A histidine on a helix of the target stands at the centre of this site, and three side chains of the starting binder gather around it. The target is a glutathione S-transferase from the fungus Daldinia, an enzyme of the family that attaches glutathione to other molecules. The binder is a nanobody. All the structures and binding changes here are computed from modelled interfaces; none is measured, and whether any design really binds is unknown.

Target sequence: MQPIKIYNGPHGQGPNPWKPIIIAEELGLPYEIVWIPYSEIKSEPYTSLNPNGRLPAMIDPNKNVTLWESGAIINYLITIYDKDLKLTYGDDRLEEKWQLQSWLMFQMSGQGPMFGQKIWFTHIHIEQNLQTAIDRYGNEAKRIMGVVNNSLHKQRQKRGLSDHDPVWLVGDKCTYADLSFVSWNTLLGTIFPGGSLDLEKEFPEYFRWHANMIKRPATKKVLEFREEEISGR
Starting binder sequence: QVQLVESGGGLVQAGGSLRLSCVVSGSSSIILRSGWYRQAPGKQRELVAAINMDGQTNYVDSVKGRFTISKDNAKKTVYLQMNSLKPEDTADYFCNLKVLGTSGGEVWGQGTQVTVSS

The predicted pose of the binder on its target:
């Protein structure tokens, strides 16, 4: 099978392309990262792949599919290539199958955008000290983490799990829904600088859940590769 | 892990020019925003100029038209070109970065002194 092409920015700095890359690695799919400068993503030819002029985009030469939006790419990879239901549920677990979509959409509409806006107003915006905006997005980011933390706690109780057992958003295994949060979680130090978040104390289920995801061999491999790219090695 | 080394300060006559440099070394992080700050004796540190990853710039009013911030990504260097210097520009000048990553936060240089004599 030919490698699936996934477009990523220089040094891998943006978190969204890493979402489908983690899924491809977890499924054992051959993929190629196509590195593209940020100066090229707002114009042709890249905007023919992604009309929003952002990353990622995907080309699957095996199926003649070009696709954009990190969540859509994840859905595509799971639907087409997760034949063994490694990271999803089948129709015999219909409610759980569709609950995965709720969590993916929550990551797409909540975690990513609100974490991103917190970073932008805190660190990137040329006008600094817009404190009401910074507080707004910081509070919303913590509220979103609380939703995840509370849901994981309810899953632990429902399934009778001990504090040391892994717990997942839906059902009894790690899925694409859990993994979709990983790359944005790695930026929590930037989102909440200067010790303004004690993740383990404030969101203990979130903390353990993230720790359990990043220990997975395929996810760990991707995160280590990303760290090498960020460092310029 | 990121380290900042400022240079280019010194003594200059009013109306003269200086170019400050901030060399970024040991970098393993993405730079979101760079800035020059200054602190005169007995005063609070103030922003002088900033440039973000999109190339947008901002300046304190007192230096607009006289100072220019720029960056050279290949040399990993941030510059502050200071023209038409005034005695009130006398201060310690500090380079500041905002960086991306799990550790995230600000990185400061040790500072370089600029003295403008009348």
């Amino acid at each position: 099978m030919q490698p699936i092409k996934i477009y990523n920015g220089p040094h891998g700095q943006g978190p969204n392309p890493w979402k489908p890359i983690i899924i491809a690695e977890e499924l054992g799919l051959p993929y190629e990262i196509v590195w593209i400068p940020y100066s090229e993503i707002k114009s042709e030819p890249y905007t023919s792949l992604n009309p929003n002029g952002r990353l990622p985009a995907m080309i699957d030469p095996n199926k003649n599919v070009t696709l954009w939006e990190s969540g859509a790419i994840i859905n595509y990879l799971i639907t087409i290539y997760d034949k063994d239901l490694k990271l999803t549920y089948g129709d015999d677990r219909l409610e759980e199958k569709w609950q995965l979509q709720s969590w993916l959409m929550f990551q797409m509409s909540g975690q990513g955008p609100m974490f991103g806006q917190k970073i932008w107003f805190t660190h990137i915006h040329i006008e600094q000290n817009l404190q009401t905006a910074i507080d707004r997005y910081g509070n919303e980011a913590k509220r979103i983490m609380g939703v995840v933390n509370n849901s994981l706690h309810k899953q632990r109780q429902k399934r009778g799990l001990s504090d040391h057992d892994p717990v997942w958003l839906v059902g009894d295994k790690c899925t694409y829904a859990d993994l979709s949060f990983v790359s944005w979680n790695t930026l929590l130090g930037t989102i909440f600088p200067g010790g303004s978040l004690d993740l383990e104390k404030e969101f203990p289920e979130y903390f353990r859940w993230h720790a359990n995801m990043i220990k997975r061999p395929a996810t760990k491999k991707v995160l280590e590769f990303r760290e090498e790219e960020i460092s310029g090695r | 892990q990121v380290q900042l080394v400022e240079s280019g300060g010194g003594l200059v006559q009013a109306g003269g020019s200086l170019r400050l440099s901030c060399v970024v070394s040991g970098s393993s992080s993405i730079i979101l925003r760079s800035g020059w700050y200054r602190q005169a004796p007995g005063k609070q540190r103030e922003l002088v100029a900033a440039i973000n990853m999109d190339g947008q710039t901002n300046y304190v009013d007192s230096v607009k038209g006289r100072f220019t911030i720029s960056k050279d990504n290949a040399k990993k260097t941030v510059y502050l070109q200071m023209n038409s210097l005034k005695p009130e520009d006398t201060a310690d000048y500090f380079c500041n970065l905002k960086v991306l990553g799990t550790s995230g936060g600000e990185v400061w240089g040790q500072g370089t002194q600029v003295t403008v004599s009348s």

Numbers count straight along each chain as shown, not by an antibody scheme. The histidine is His123 of the target, touched by the binder's Leu32 and Arg33 in the first binding loop (CDR1) and Lys98 in the third (CDR3). Asn52, Met53, Gln56 and Asn58 in CDR2 cover the target's Ile124 and Ile126. At the other edge, Ile30 in CDR1 and Leu100 in CDR3 meet Gln13, and Gly101 in CDR3 lies by Thr190. This starting design is the first running best.

## Candidate 1: Leu32 and Gly101

Problem: Two substitutions arrive together, leucine 32 to isoleucine in CDR1 and glycine 101 to leucine in CDR3. Is the pair bad news for predicted binding?

Solution: Yes, predicted binding suffers badly, and the starting design stays the running best. Ile32 still covers His123 and Ile124 of the target, as Leu32 does. Leu101, however, loses the backbone hydrogen bonds that Gly101 makes to Thr190, and Arg33 lets go of His123 and the backbone of Ile126. Perhaps a large, greasy side chain at 101 disturbs the fit, but the pair cannot be separated.

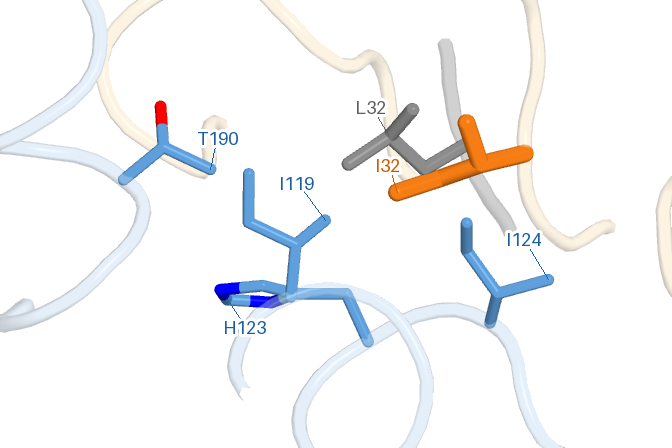
Leucine 32 to isoleucine, with the old side chain in gray, the new one in orange and the target's Ile119, His123, Ile124 and Thr190 in blue. The close-ups each come from a single predicted structure, whose polar contacts are dashed; the text counts only contacts that most of the models share.

## Candidate 2: Ile30 and Asn58

Problem: In which direction does predicted binding move with isoleucine 30 to leucine in CDR1 plus asparagine 58 to lysine in CDR2?

Solution: Upward, by a clear step, so Leu30 and Lys58 are carried forward in the new running best. Asn58 only rests on the target's Ile126; Lys58 keeps that contact and adds a salt bridge to Glu127. Leu30 stays against Gln13 but gives up Ile230. The pairing of opposite charges at 58 may help, though the gain belongs to the two substitutions jointly.

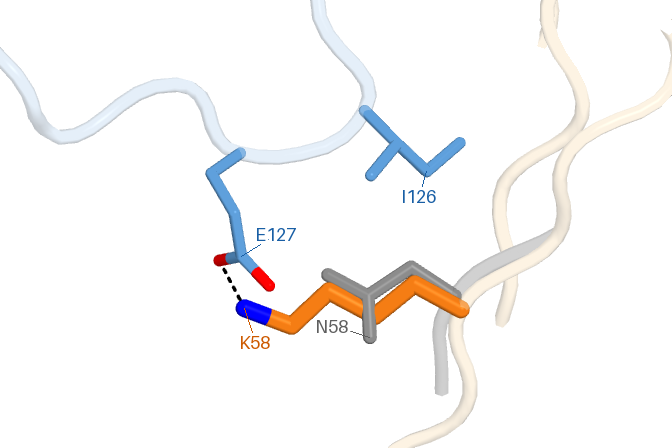
Asparagine 58 to lysine, beside Ile126 and Glu127 of the target.

## Candidate 3: Leu30 and Arg33

Problem: Explain how leucine 30 to glutamate and arginine 33 to glycine, both in CDR1, change predicted binding to the target.

Solution: They erode it severely, and the running best is unchanged. Arg33 packs against the target's His123 and Gln128, and its side chain hydrogen-bonds to the backbone of His125 and Ile126. Gly33 keeps only a faint touch on His123. Glu30 holds its backbone hydrogen bond to Gln13 and leans on Tyr38 instead. The likeliest reason is that glycine has no side chain to replace arginine's contacts, although Glu30 may share the blame.

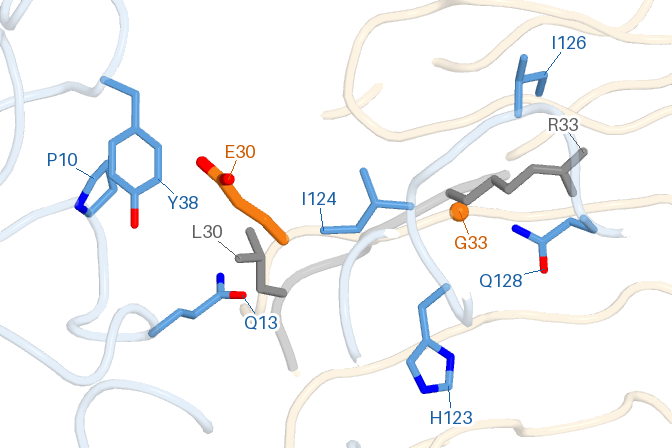
Arginine 33 to glycine and leucine 30 to glutamate, with the target's Pro10, Gln13, Tyr38, His123, Ile124, Ile126 and Gln128.

## Candidate 4: Gly101

Problem: If you tried glycine 101 to asparagine in CDR3, what outcome for predicted binding would you anticipate?

Solution: Essentially no change, so Gly101 stays. In the running best Gly101 just grazes the target's Thr190, while Asn101 makes a backbone hydrogen bond to it. That looks like a gain on paper, yet the prediction stays level, and the contacts do not say why.

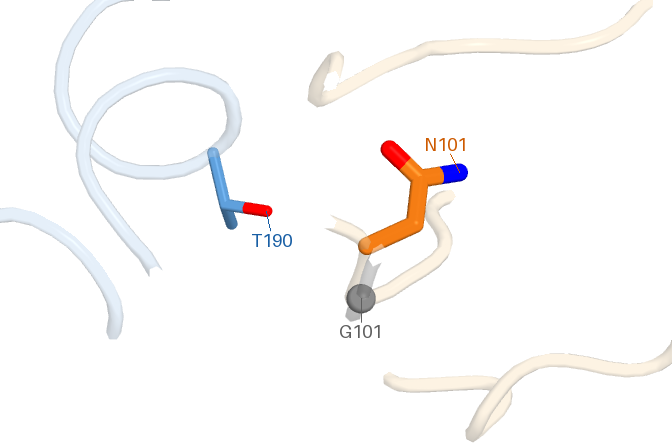
Glycine 101 to asparagine, next to Thr190 of the target.

## Candidate 5: Ser28

Problem: Compare the variant carrying serine 28 to asparagine, in CDR1, with the running best: which is predicted to bind the target more tightly?

Solution: The asparagine variant, by a clear step, and Asn28 is carried forward. Ser28 scarcely meets the target's Ile230. Asn28 packs against His11 and Ile230, its side chain hydrogen-bonds to the backbone of Glu229, and its own backbone bonds to Gln13 and to the backbone of Ile230. Neighbouring Ser27 also gains a hydrogen bond to the backbone of Ile230. Asparagine's longer polar side chain probably lets it reach a partner that serine misses.

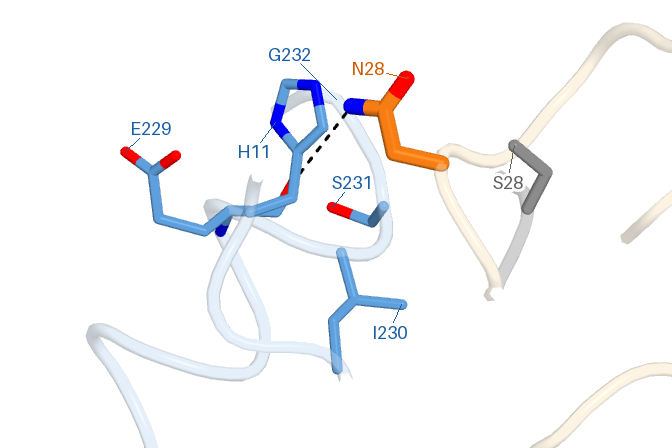
Serine 28 to asparagine, with the old binder laid onto the new pose, near the target's His11, Glu229, Ile230, Ser231 and Gly232.

## Candidate 6: Asn28

Problem: For the variant with asparagine 28 to leucine, indicate the direction of any change in predicted binding to the target.

Solution: Downward: predicted binding deteriorates plainly, and Asn28 stays. Leu28 only skims His11, Ile230, Ser231 and Gly232 of the target. All the hydrogen bonds of Asn28 vanish, as does the one from Ser27. A leucine side chain cannot form hydrogen bonds, which probably accounts for part of the loss.

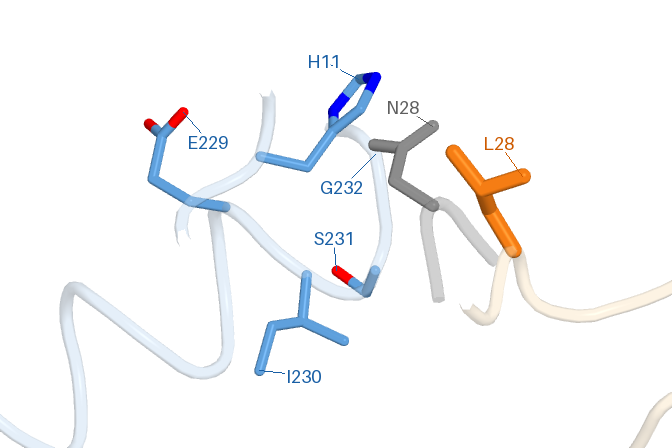
Asparagine 28 to leucine, around His11, Glu229, Ile230, Ser231 and Gly232 of the target.

## Candidate 7: Leu32 and Arg33

Problem: Are leucine 32 to glutamate and arginine 33 to threonine, side by side in CDR1, bad news for predicted binding?

Solution: Yes, predicted binding falls a long way, and the running best holds. Leu32 covers the target's His123 and Ile124; Glu32 leaves both and brushes Gln13. Thr33 does hydrogen-bond to the backbone of His123 and Ile124, but it loses Arg33's contacts with His123 and Gln128. A charged side chain is probably a poor stand-in for leucine against Ile124, though either substitution could carry the damage.

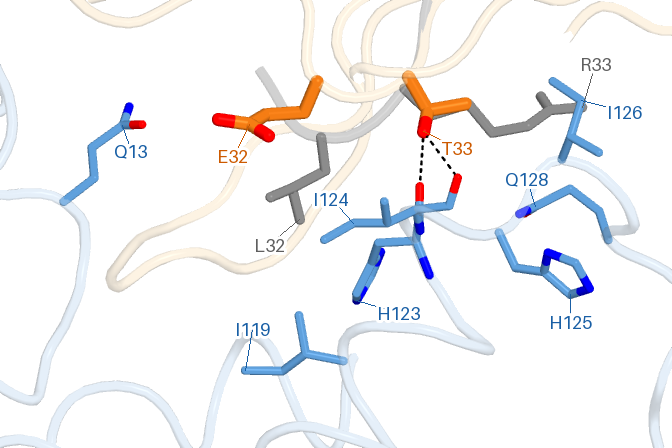
Arginine 33 to threonine and leucine 32 to glutamate, with the target's Gln13, Ile119, His123, Ile124, His125, Ile126 and Gln128.

## Candidate 8: Gln56

Problem: Which way does predicted binding move with glutamine 56 to valine in CDR2?

Solution: Nowhere; it stays about flat, and Gln56 is kept. Both side chains rest on the target's Ile126 and do nothing else there. Since glutamine's polar end makes no hydrogen bond in the model, swapping it for a small greasy group probably costs little.

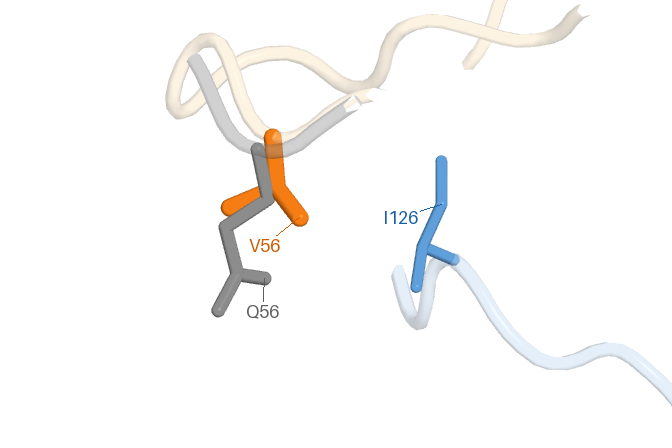
Glutamine 56 to valine, against Ile126 of the target.

## Candidate 9: Leu30 and Leu32

Problem: Explain how leucine 30 to tyrosine with leucine 32 to isoleucine, both in CDR1, changes predicted binding.

Solution: It weakens it greatly, so both leucines remain. The swapped residues keep their listed partners: Tyr30 stays on the target's Gln13, and Ile32 on His123 and Ile124. The losses appear next door, where Asn28 drops its hydrogen bonds to Gln13 and the backbone of Glu229 and its packing on Ile230. The bulkier tyrosine may push the loop out of place, but the pair is not separated.

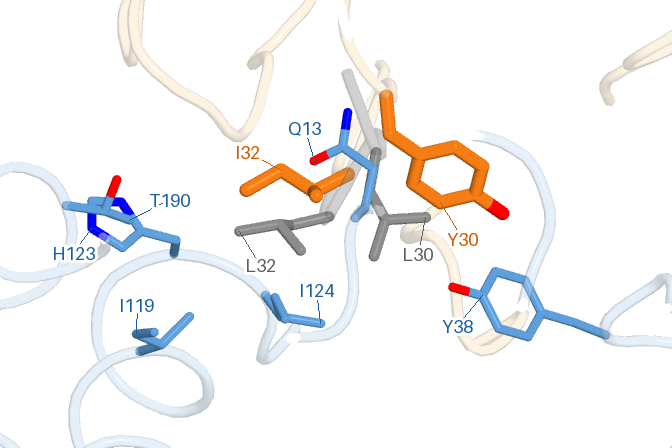
Leucine 32 to isoleucine and leucine 30 to tyrosine, with the target's Gln13, Tyr38, Ile119, His123, Ile124 and Thr190.

## Candidate 10: Asn28 and Ile51

Problem: If you tried asparagine 28 to aspartate in CDR1 and isoleucine 51 to glutamate in CDR2, what would you anticipate for predicted binding?

Solution: A plain decline, leaving the running best in place. Asp28 loses Asn28's hydrogen bonds and merely grazes the target's Ile230 and Ser231. Position 51 has only a slight touch on Ile126 before and after. Placing a negative charge near the target's Glu229 is a plausible cause, but Glu51 cannot be cleared.

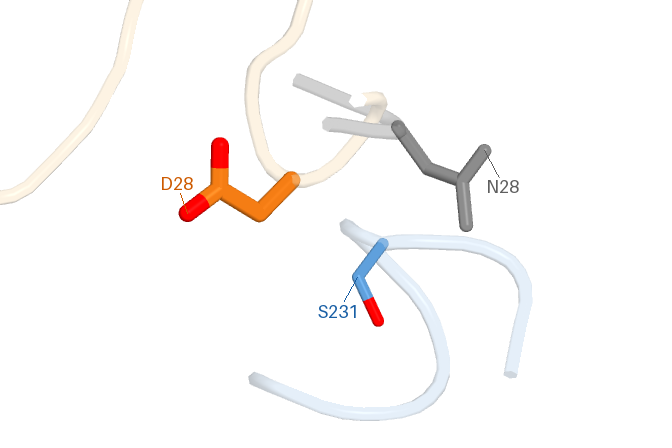
Asparagine 28 to aspartate, with the old binder laid onto the new pose, near Ser231 of the target.

## Candidate 11: Asn28 and Leu30

Problem: Compare the variant with asparagine 28 to tyrosine and leucine 30 to isoleucine, both in CDR1, with the running best: which is predicted to bind more tightly?

Solution: The running best does, by a plain margin. Tyr28 barely meets the target's Ile230 and has none of Asn28's hydrogen bonds, while Ile30 stays on Gln13 much as Leu30 does. Tyrosine is probably too large to settle where asparagine fits, though Ile30 may contribute.

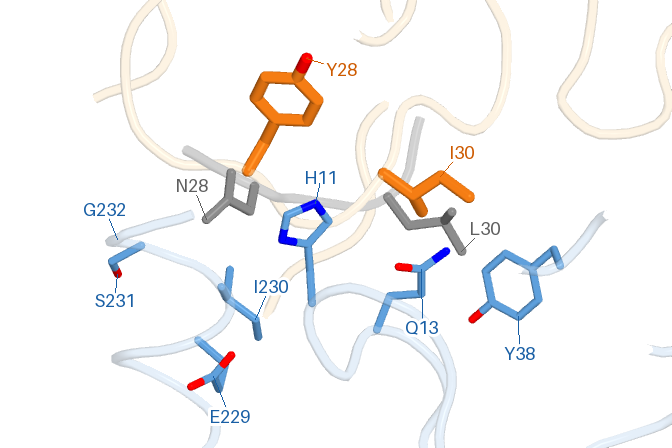
Asparagine 28 to tyrosine and leucine 30 to isoleucine, with the target's His11, Gln13, Tyr38, Glu229, Ile230, Ser231 and Gly232.

## Candidate 12: Lys58 and Gly101

Problem: For the variant with lysine 58 to leucine in CDR2 and glycine 101 to serine in CDR3, indicate the direction of any change in predicted binding.

Solution: No clear change in either direction, and the running best stands. Leu58 keeps the contact with the target's Ile126 but gives up the salt bridge to Glu127. Ser101 retains the backbone hydrogen bond to Thr190. The salt bridge may therefore be worth little overall, unless Ser101 hides its loss.

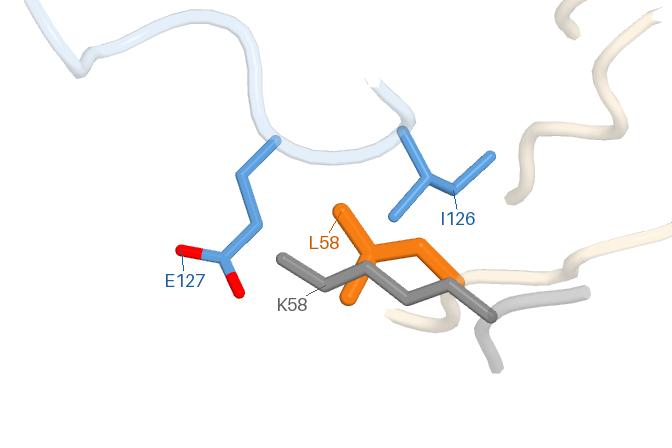
Lysine 58 to leucine, beside Ile126 and Glu127 of the target.

## Candidate 13: Ser29 and Lys98

Problem: Is the pairing of serine 29 to aspartate in CDR1 and lysine 98 to histidine in CDR3 bad news for predicted binding?

Solution: No, good news: predicted binding rises plainly, and Asp29 and His98 are carried forward. Lys98 packs on the target's His123 and hydrogen-bonds to Gln128 and the backbone of Thr122. His98 concentrates on His123, with packing and a hydrogen bond, while the binder's Arg33 takes up the Thr122 backbone and Tyr37 takes up Gln128. Two aromatic rings may suit each other here. Asp29, like Ser29, hardly makes contact, but its share is untested.

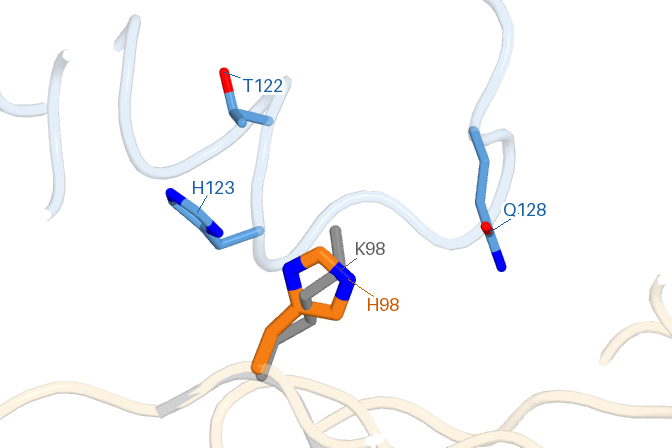
Lysine 98 to histidine, with the target's Thr122, His123 and Gln128.

## Candidate 14: Lys58 and Thr102

Problem: Which way does predicted binding move with lysine 58 to leucine in CDR2 and threonine 102 to serine in CDR3?

Solution: Nowhere; it holds about level, and Lys58 and Thr102 stay. Leu58 again keeps the target's Ile126 and loses the Glu127 salt bridge. Ser102, one methyl group smaller, only grazes Ile230, where Thr102 packs. Neither loss seems to weigh much in the prediction.

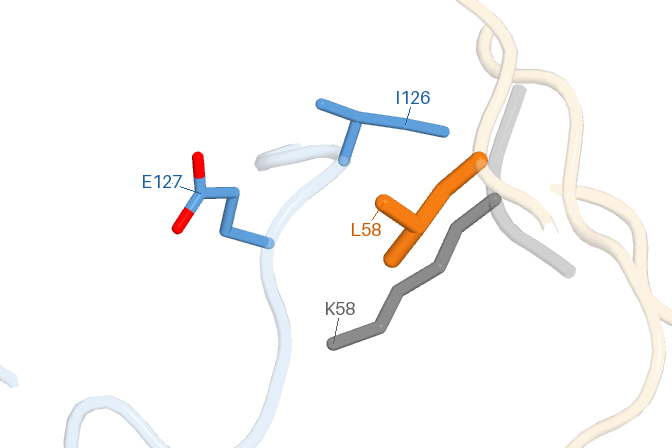
Lysine 58 to leucine, by Ile126 and Glu127 of the target.

## The design that remains

The overall best is the running best after candidate 13. It carries asparagine 28, aspartate 29, leucine 30, lysine 58 and histidine 98, and is predicted to bind far better than the starting design.

Final binder sequence: QVQLVESGGGLVQAGGSLRLSCVVSGSNDLILRSGWYRQAPGKQRELVAAINMDGQTKYVDSVKGRFTISKDNAKKTVYLQMNSLKPEDTADYFCNLHVLGTSGGEVWGQGTQVTVSS

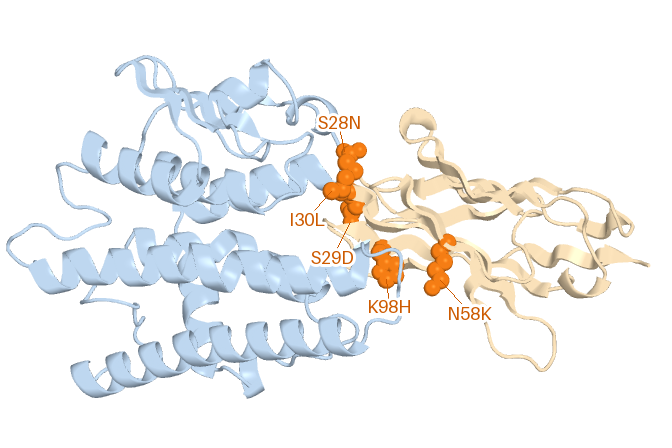
The whole final complex, with the target in pale blue, the binder in pale orange and the side chains that differ from the start as orange spheres.

## What this target wants from a binder

The predictions favor a CDR1 that does most of the work. Position 28 wants asparagine: serine, leucine, aspartate and tyrosine all rank lower, the last two in pairs. Position 32 favors leucine against His123 and Ile124; isoleucine and glutamate appear only in pairs that fall far. Arg33 looks worth keeping, since both pairs that remove it collapse. At 30, leucine is the safe choice, with glutamate and tyrosine found only in poor company.

In CDR3, histidine at 98 suits His123, though its gain is shared with Asp29. Position 101 tolerates asparagine and probably serine, while leucine there is suspect. In CDR2, positions 56 and 58 mainly need to cover Ile126, and the lysine salt bridge at 58 looks optional. Above all, the predictions advise against trading away Asn28's hydrogen bonds or Arg33's reach.